Recognition of a GSKIP domain-containing protein by a nanobody

The target was a GSKIP domain-containing protein from the yeast family Metschnikowiaceae, possibly one domain of a longer chain. Its site was largely helical and rich in nonpolar side chains. The binder was a nanobody of 116 residues. All structures and effects on binding described here were computed by a model, and none was measured.

Target sequence: MSLAEDLTKIAYEYKSYFPLCSLVRNNGDELSIQIETQEGSLLTVVVCERGWSLKGSERYYDTFEALMNIQSPRFRDTFANELLDKLQALVD

Starting nanobody: EVQLVESGGGLVQAGGSLRLSCAASGSIENADVIGWYRQAPGKQRVVVASIIRGGMLLYSNSVKGRFTISRDNAKNTVYLQMNSLKPEDTAVYYCWLLDPRGNMYWGQGTQVTVSS

Predicted structure:
Amino acid sequence: MSLAEDLTKIAYEYKSYFPLCSLVRNNGDELSIQIETQEGSLLTVVVCERGWSLKGSERYYDTFEALMNIQSPRFRDTFANELLDKLQALVD
Amino acid sequence: EVQLVESGGGLVQAGGSLRLSCAASGSIENADVIGWYRQAPGKQRVVVASIIRGGMLLYSNSVKGRFTISRDNAKNTVYLQMNSLKPEDTAVYYCWLLDPRGNMYWGQGTQVTVSS
């Protein structure tokens, strides 16, 4: 799956987790995700062969979720609750 | 096929602690999920604490900060340390496992009773 496909899939999958989550294509065809978190932070998320990062940062994460767990406590809680709901359904 | 046997339940006063153990008859290292759920009389089963493949730990909101799940793969054992126990923690606690093939296993349960 290409990096552009990865960004697109993530933007679609997680758009309901944020007040704003949009794909943005810059001049020169660089694709990114523009996010407003529930805490009010405005983030530009990119991905390359080294992993996921905020635009302009030298810090890389293996997954979008690992990046966002650091940046947004409310994302972290929502993601954990979604997993708990799935586990709860298994024991029902 | 995995058999799970829970132990460590009992009667304890509110504010007290208990440590539950779950002995597995086989390797737990490759489980997709291993953890604990509980069921109080007349209530639905509720997931308490889980270890996910890759090491992520999940806790229900009602036990976060009070309970700690851990495991010892060499002994094929998973533990639940329960601190600051409350009367609402009273339930039968079950160890359960989801293997990579999608099979679920659980034990007979151990009773935990927390008195006021």

Residues are numbered sequentially along each chain, without an antibody numbering scheme. At the start, the nanobody's CDR2 loop lay against the target's Phe79, Ala80, Leu83 and Leu84. CDR1 reached Leu87, CDR3 met Leu90 and Val91, and the framework added packing and hydrogen bonds around Gln88 and Val91. Each step mutated the best design so far and was judged against it.

The first step, R101S, replaced a CDR3 arginine that had no lasting contact with the target. Predicted binding was unchanged. Serine made no contact either, so the lost charge probably lay outside the interface. The mutation was not kept.

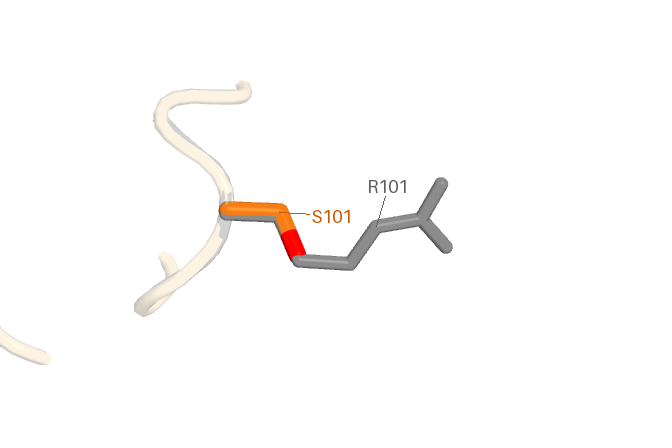
R101S, with the old binder overlaid on the new pose and no target residue near enough to draw; close-ups show old side chains in gray, new ones in orange and target residues in blue. Here and below, any dashes link polar atoms that lie close in one sampled model; the description keeps to bonds found in a majority of the models.

The second step combined V33I in CDR1 with M56V in CDR2. Val33 had rested on the target's Leu87, and Met56 on Phe79 and Leu83. The pair was less likely to bind, by the model, and was dropped. The variant could not be placed reliably, and the two mutations' effects could not be separated.

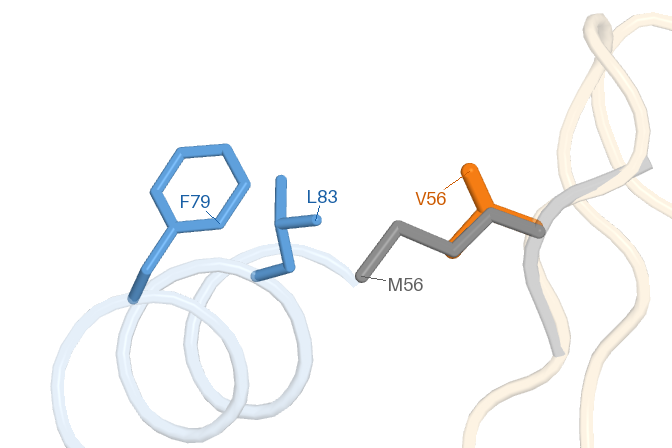
M56V overlaid on the earlier pose, with target Phe79 and Leu83.

L58M altered a CDR2 leucine that lay against the target's Ala80, Leu83 and Leu84. The result was a predicted loss, and leucine stayed. No dependable pose emerged. Methionine is also nonpolar, but it is unbranched and more flexible, so this patch may need leucine's particular shape.

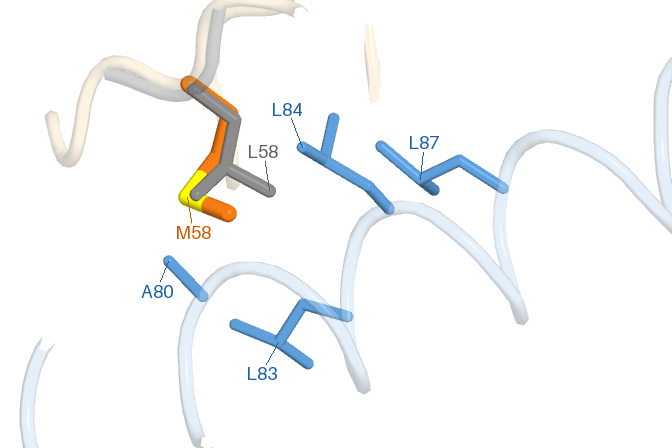
L58M overlaid on the earlier pose, with target Ala80, Leu83, Leu84 and Leu87.

Next came V33A with Y59L. The nanobody's Val33 had touched the target's Leu87, while Tyr59 in CDR2 only grazed Leu84. Together the mutations were predicted to destabilize the complex, and neither was retained. The binding geometry became uncertain. Both side chains had shrunk, and either change could have been responsible.

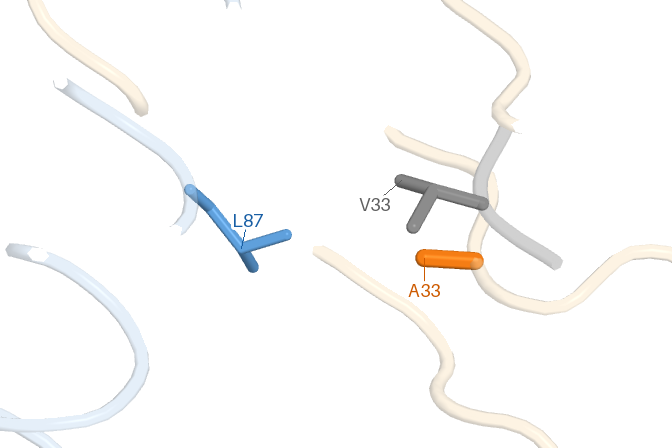
V33A, with target Leu87.

V33M put a longer side chain in place of the valine beside the target's Leu87. By the model, this variant was less likely to bind, and it was set aside. It had no well-defined pose, so contacts offered no explanation, though methionine may have been too long for the space.

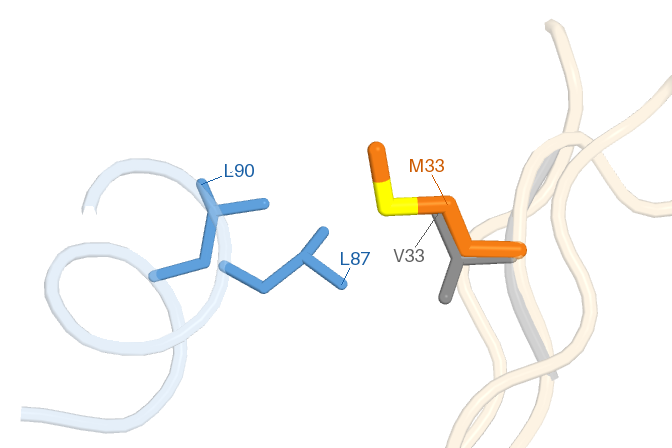
V33M overlaid on the earlier pose, with target Leu87 and Leu90.

M104E introduced a charge in CDR3, where methionine had leaned on the target's Leu90. The design was about as likely to bind as before, by the model, and methionine remained. Glutamate only brushed Leu90, and the nanobody's Val47 traded packing on Gln88 for Leu84. Such tolerance suggested a position at the rim, where a charge could stay in water.

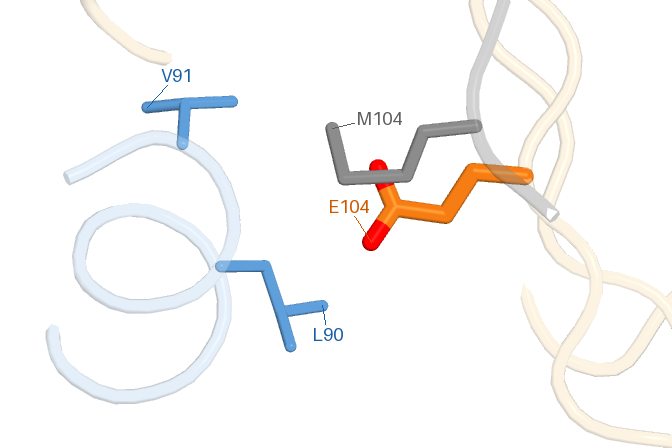
M104E, with target Leu90 and Val91.

L58Y placed an aromatic ring where leucine met the target's Ala80, Leu83 and Leu84. This was predicted to destabilize the complex and was discarded. The model found no convincing arrangement of the two proteins. Like methionine, the broad, flat tyrosine may have matched the helix surface less well than leucine did.

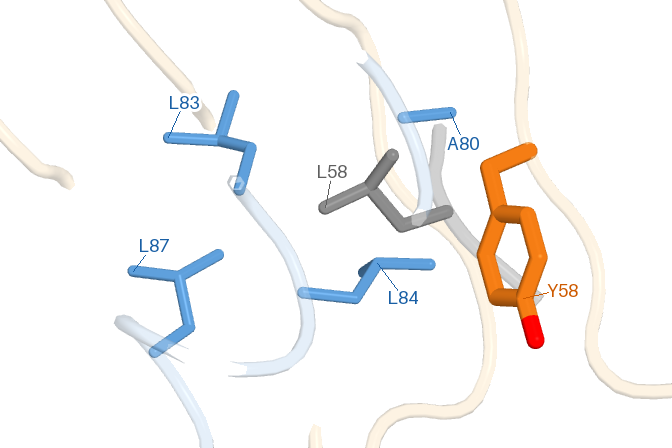
L58Y, with target Ala80, Leu83, Leu84 and Leu87.

The eighth step paired Y59F with L98K in CDR3. Tyr59 had been in marginal contact with the target's Leu84, and Leu98 with Leu90. A predicted gain followed, and this became the best design so far. Phe59 still only grazed Leu84, Lys98 had no persistent partner, and the nanobody's Val47 moved its packing from Gln88 to Leu84. These small shifts did not explain the gain, and neither mutation could be credited alone.

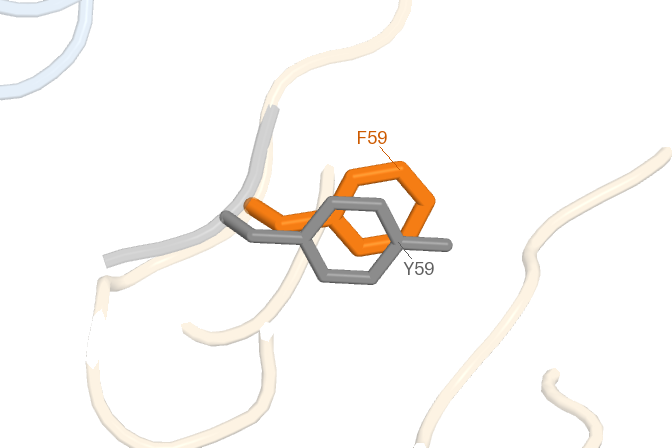
Y59F, with no target residue near enough to draw.

S50F replaced a small polar CDR2 residue that scarcely reached the target's Leu87. The variant was more likely to bind, by the model, and was carried forward. Phe50 packed against Leu87, while the framework's Arg45 and Val47 picked up packing on the target's Val91 and Gln88, respectively. The ring probably filled a gap and shielded nonpolar surface that serine had left open to water.

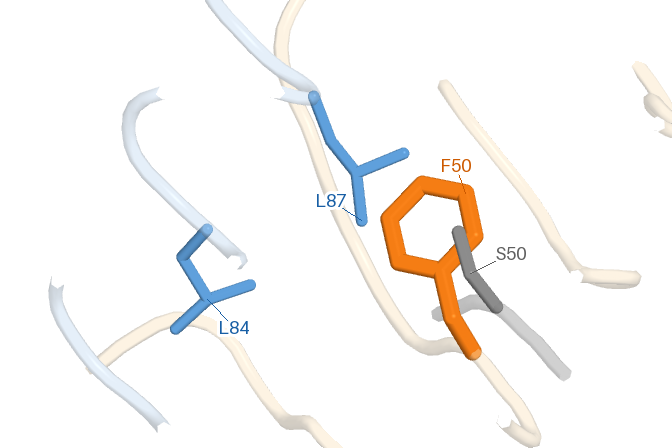
S50F, with target Leu84 and Leu87.

F50L exchanged that ring on the target's Leu87 for an aliphatic side chain. The outcome was a predicted loss, so phenylalanine stayed. Leu50 still reached Leu87, and the nanobody's Ile52 and Lys98 gained contacts with Leu83 and Leu90, respectively. In the framework, however, Tyr37 and Val47 came away from Leu87, and Arg45 lost its packing on Val91. The larger ring seemed to help seat the neighboring framework.

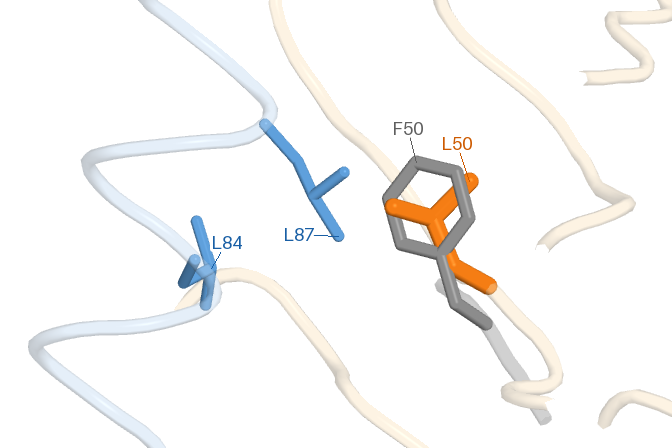
F50L, with target Leu84 and Leu87.

M56V was then made alone, in a design where Met56 lay on the target's Phe79 and Ala80. It was predicted to stabilize the complex and joined the best design so far. Val56 kept Phe79 and reached the target's Ala66 and Asn69, while the nanobody's Ile52 settled on Leu83. A compact side chain may have let CDR2 sit closer. The contrast with the second step could reflect either the absence of V33I or the mutations acquired since.

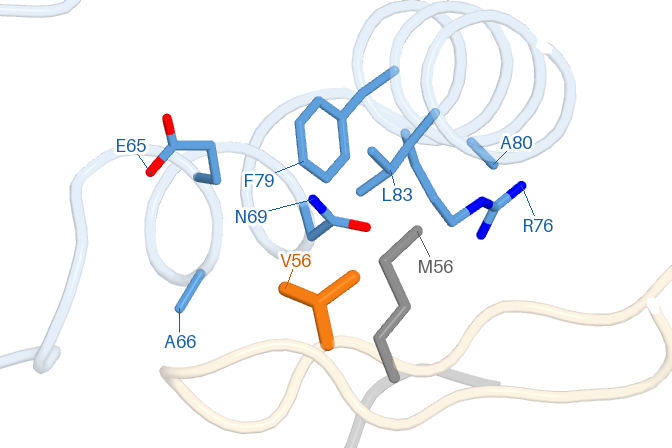
M56V, with target residues including Ala66, Asn69, Phe79, Ala80 and Leu83.

V56I added one carbon to the valine facing the target's Ala66, Asn69 and Phe79. The model rated this design less likely to bind, and it was not adopted. Isoleucine kept those partners and also touched Glu65. More contact was therefore no guarantee of a better fit, and the extra bulk may have crowded a small, partly polar site.

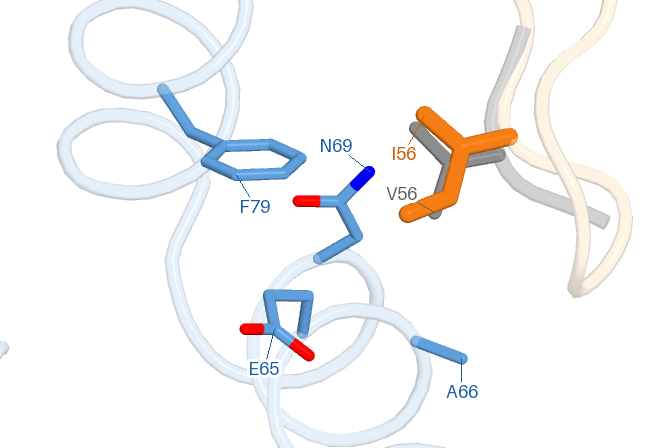
V56I, with target Glu65, Ala66, Asn69 and Phe79.

The thirteenth step combined F50L with L58R. Phe50 now covered the target's Leu84 and Leu87, and Leu58 lay on Ala80, Leu83 and Leu84. The predicted loss was large, and both mutations were rejected. No reliable pose remained. F50L had already been unfavorable alone, and pressing a charged arginine against a nonpolar patch plausibly added to the cost, though L58R was never tested separately.

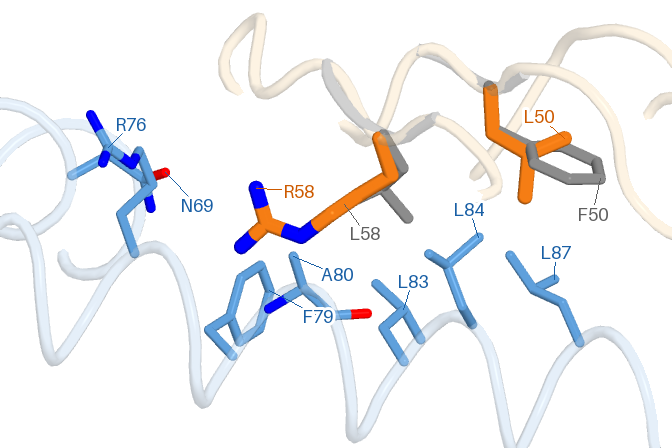
L58R and F50L overlaid on the earlier pose, with target residues including Ala80, Leu83, Leu84 and Leu87.

I52Y enlarged a CDR2 isoleucine that touched the target's Leu83. It brought a predicted loss and was abandoned. Tyr52 reached both Phe79 and Leu83, so contact was not lacking. Its rigid ring or polar hydroxyl may have been awkward to accommodate against these nonpolar residues.

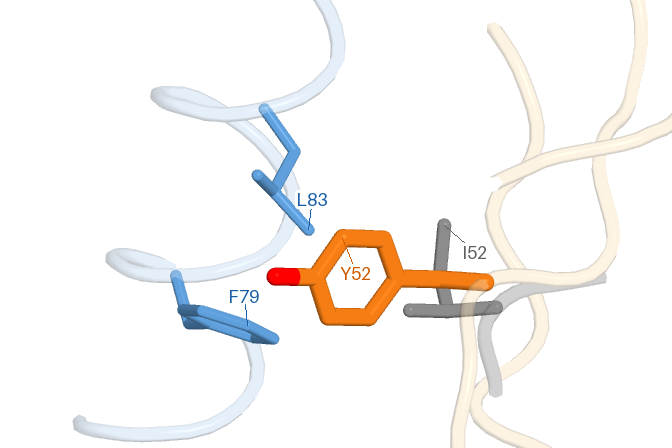
I52Y, with target Phe79 and Leu83.

I52L kept the size of the residue on the target's Leu83 but moved its branch point. This produced a predicted gain, and the mutation was retained. Leu52 packed on Phe79 as well as Leu83, although the nanobody's Val33 loosened from Leu87. Branching farther from the backbone probably gave leucine the reach of tyrosine at this spot without its bulk or hydroxyl.

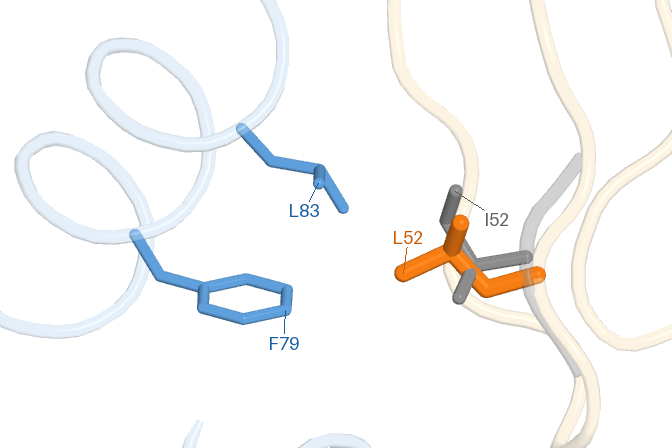
I52L, with target Phe79 and Leu83.

L52A and V56Y were made together. Leu52 had lain on the target's Phe79 and Leu83, and Val56 on Ala66 and Asn69. The variant was far less likely to bind, by the model, and was discarded. Ala52 made no lasting contact and Tyr56 touched only Asn69, though the nanobody's Val33 returned to Leu87. A gap at one position and crowding at the other could both have contributed.

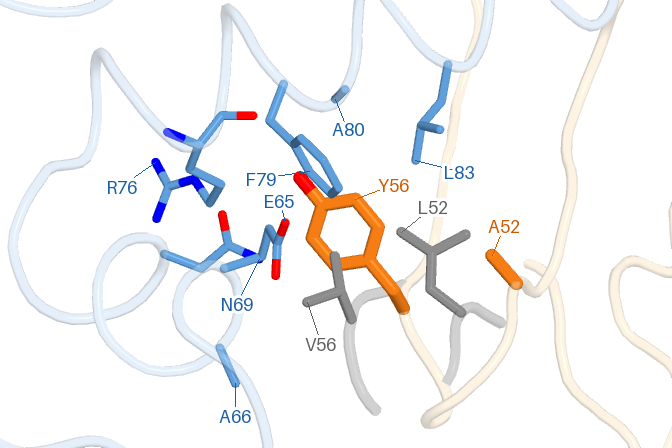
V56Y and L52A, with target residues including Ala66, Asn69, Phe79 and Leu83.

V56Q set a longer, polar side chain where valine met the target's Ala66 and Asn69. It was predicted to destabilize the complex greatly, and valine stayed. Gln56 found no stable partner and the pose shifted, pulling the nanobody's Leu52 off Phe79 and Leu83 and costing Arg45 its packing on Val91. Despite the polar residues nearby, this position appeared to call for a small nonpolar group.

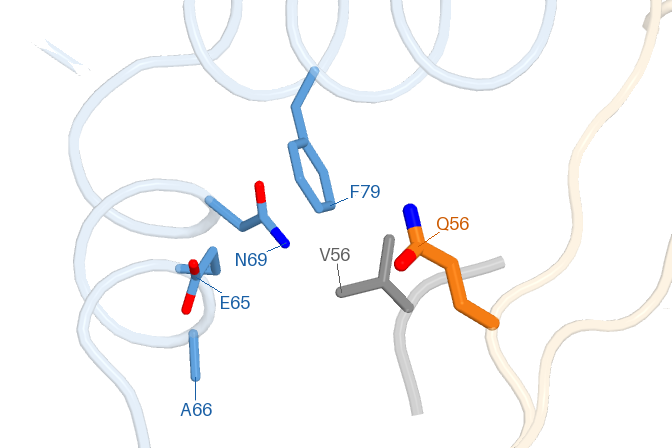
V56Q, with target Glu65, Ala66, Asn69 and Phe79.

V33I was made alone, at a CDR1 valine that by now only skimmed the target's Leu87. Predicted binding was essentially the same, and valine was kept. Isoleucine's contact was just as light, suggesting that this design had room for an extra carbon but little use for it.

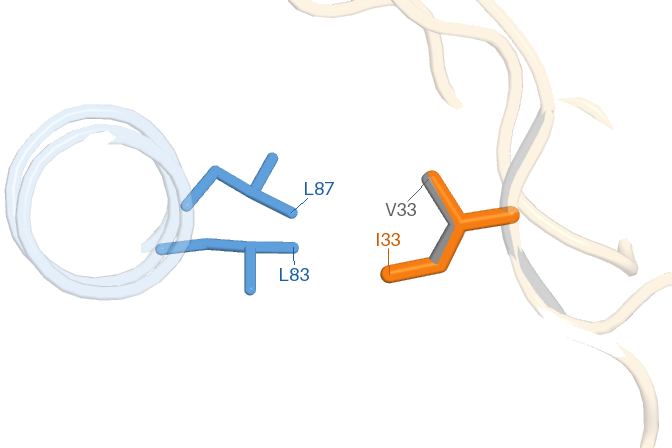
V33I, with target Leu83 and Leu87.

The best design overall was the one reached with I52L, which also carried S50F, M56V, Y59F and L98K. By the model, it was far more likely to bind than the starting nanobody, and its interface was predicted with confidence.

Final nanobody: EVQLVESGGGLVQAGGSLRLSCAASGSIENADVIGWYRQAPGKQRVVVAFILRGGVLLFSNSVKGRFTISRDNAKNTVYLQMNSLKPEDTAVYYCWLKDPRGNMYWGQGTQVTVSS

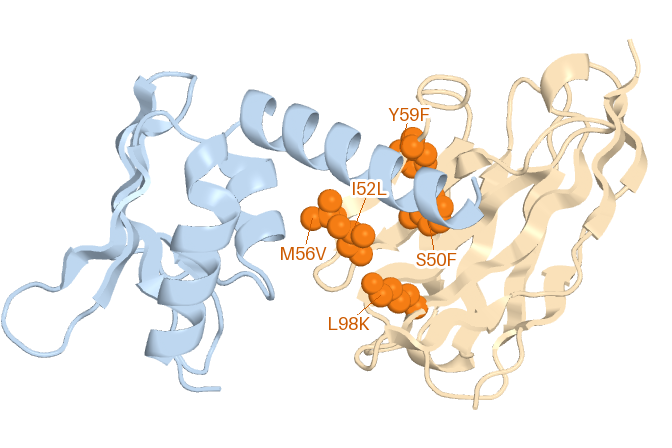
The whole final complex, with the target in pale blue, the binder in pale orange and side chains that differ from the start as orange spheres.

The predictions favored a binder that covered the target's nonpolar helical face with closely fitted side chains, chiefly from CDR2. The preferred residues were phenylalanine at position 50, over the target's Leu84 and Leu87; leucine at 52, on Phe79 and Leu83; a compact valine at 56, against Ala66 and Asn69; and leucine at 58, across Ala80, Leu83 and Leu84.

The framework and CDR3 completed the modelled interface. Tyr37 hydrogen-bonded to the backbone of the target's Leu87, Gln44 to Asp92, and the backbones of Arg45 and Val47 to Gln88. The nanobody's Tyr37, Val46, Val47, Trp96 and Trp106 added packing along the stretch from Leu84 to Val91. None of these binder residues was mutated, so their preferences remained untested, while positions 101 and 104 tolerated the polar replacements tried.

The predictions disfavored serine or leucine at binder position 50, tyrosine at 52, anything tried that was larger than valine at 56, every replacement tried at 58, and methionine at 33. On this target, the size and branching of a nonpolar side chain appeared to matter more than how many residues it touched.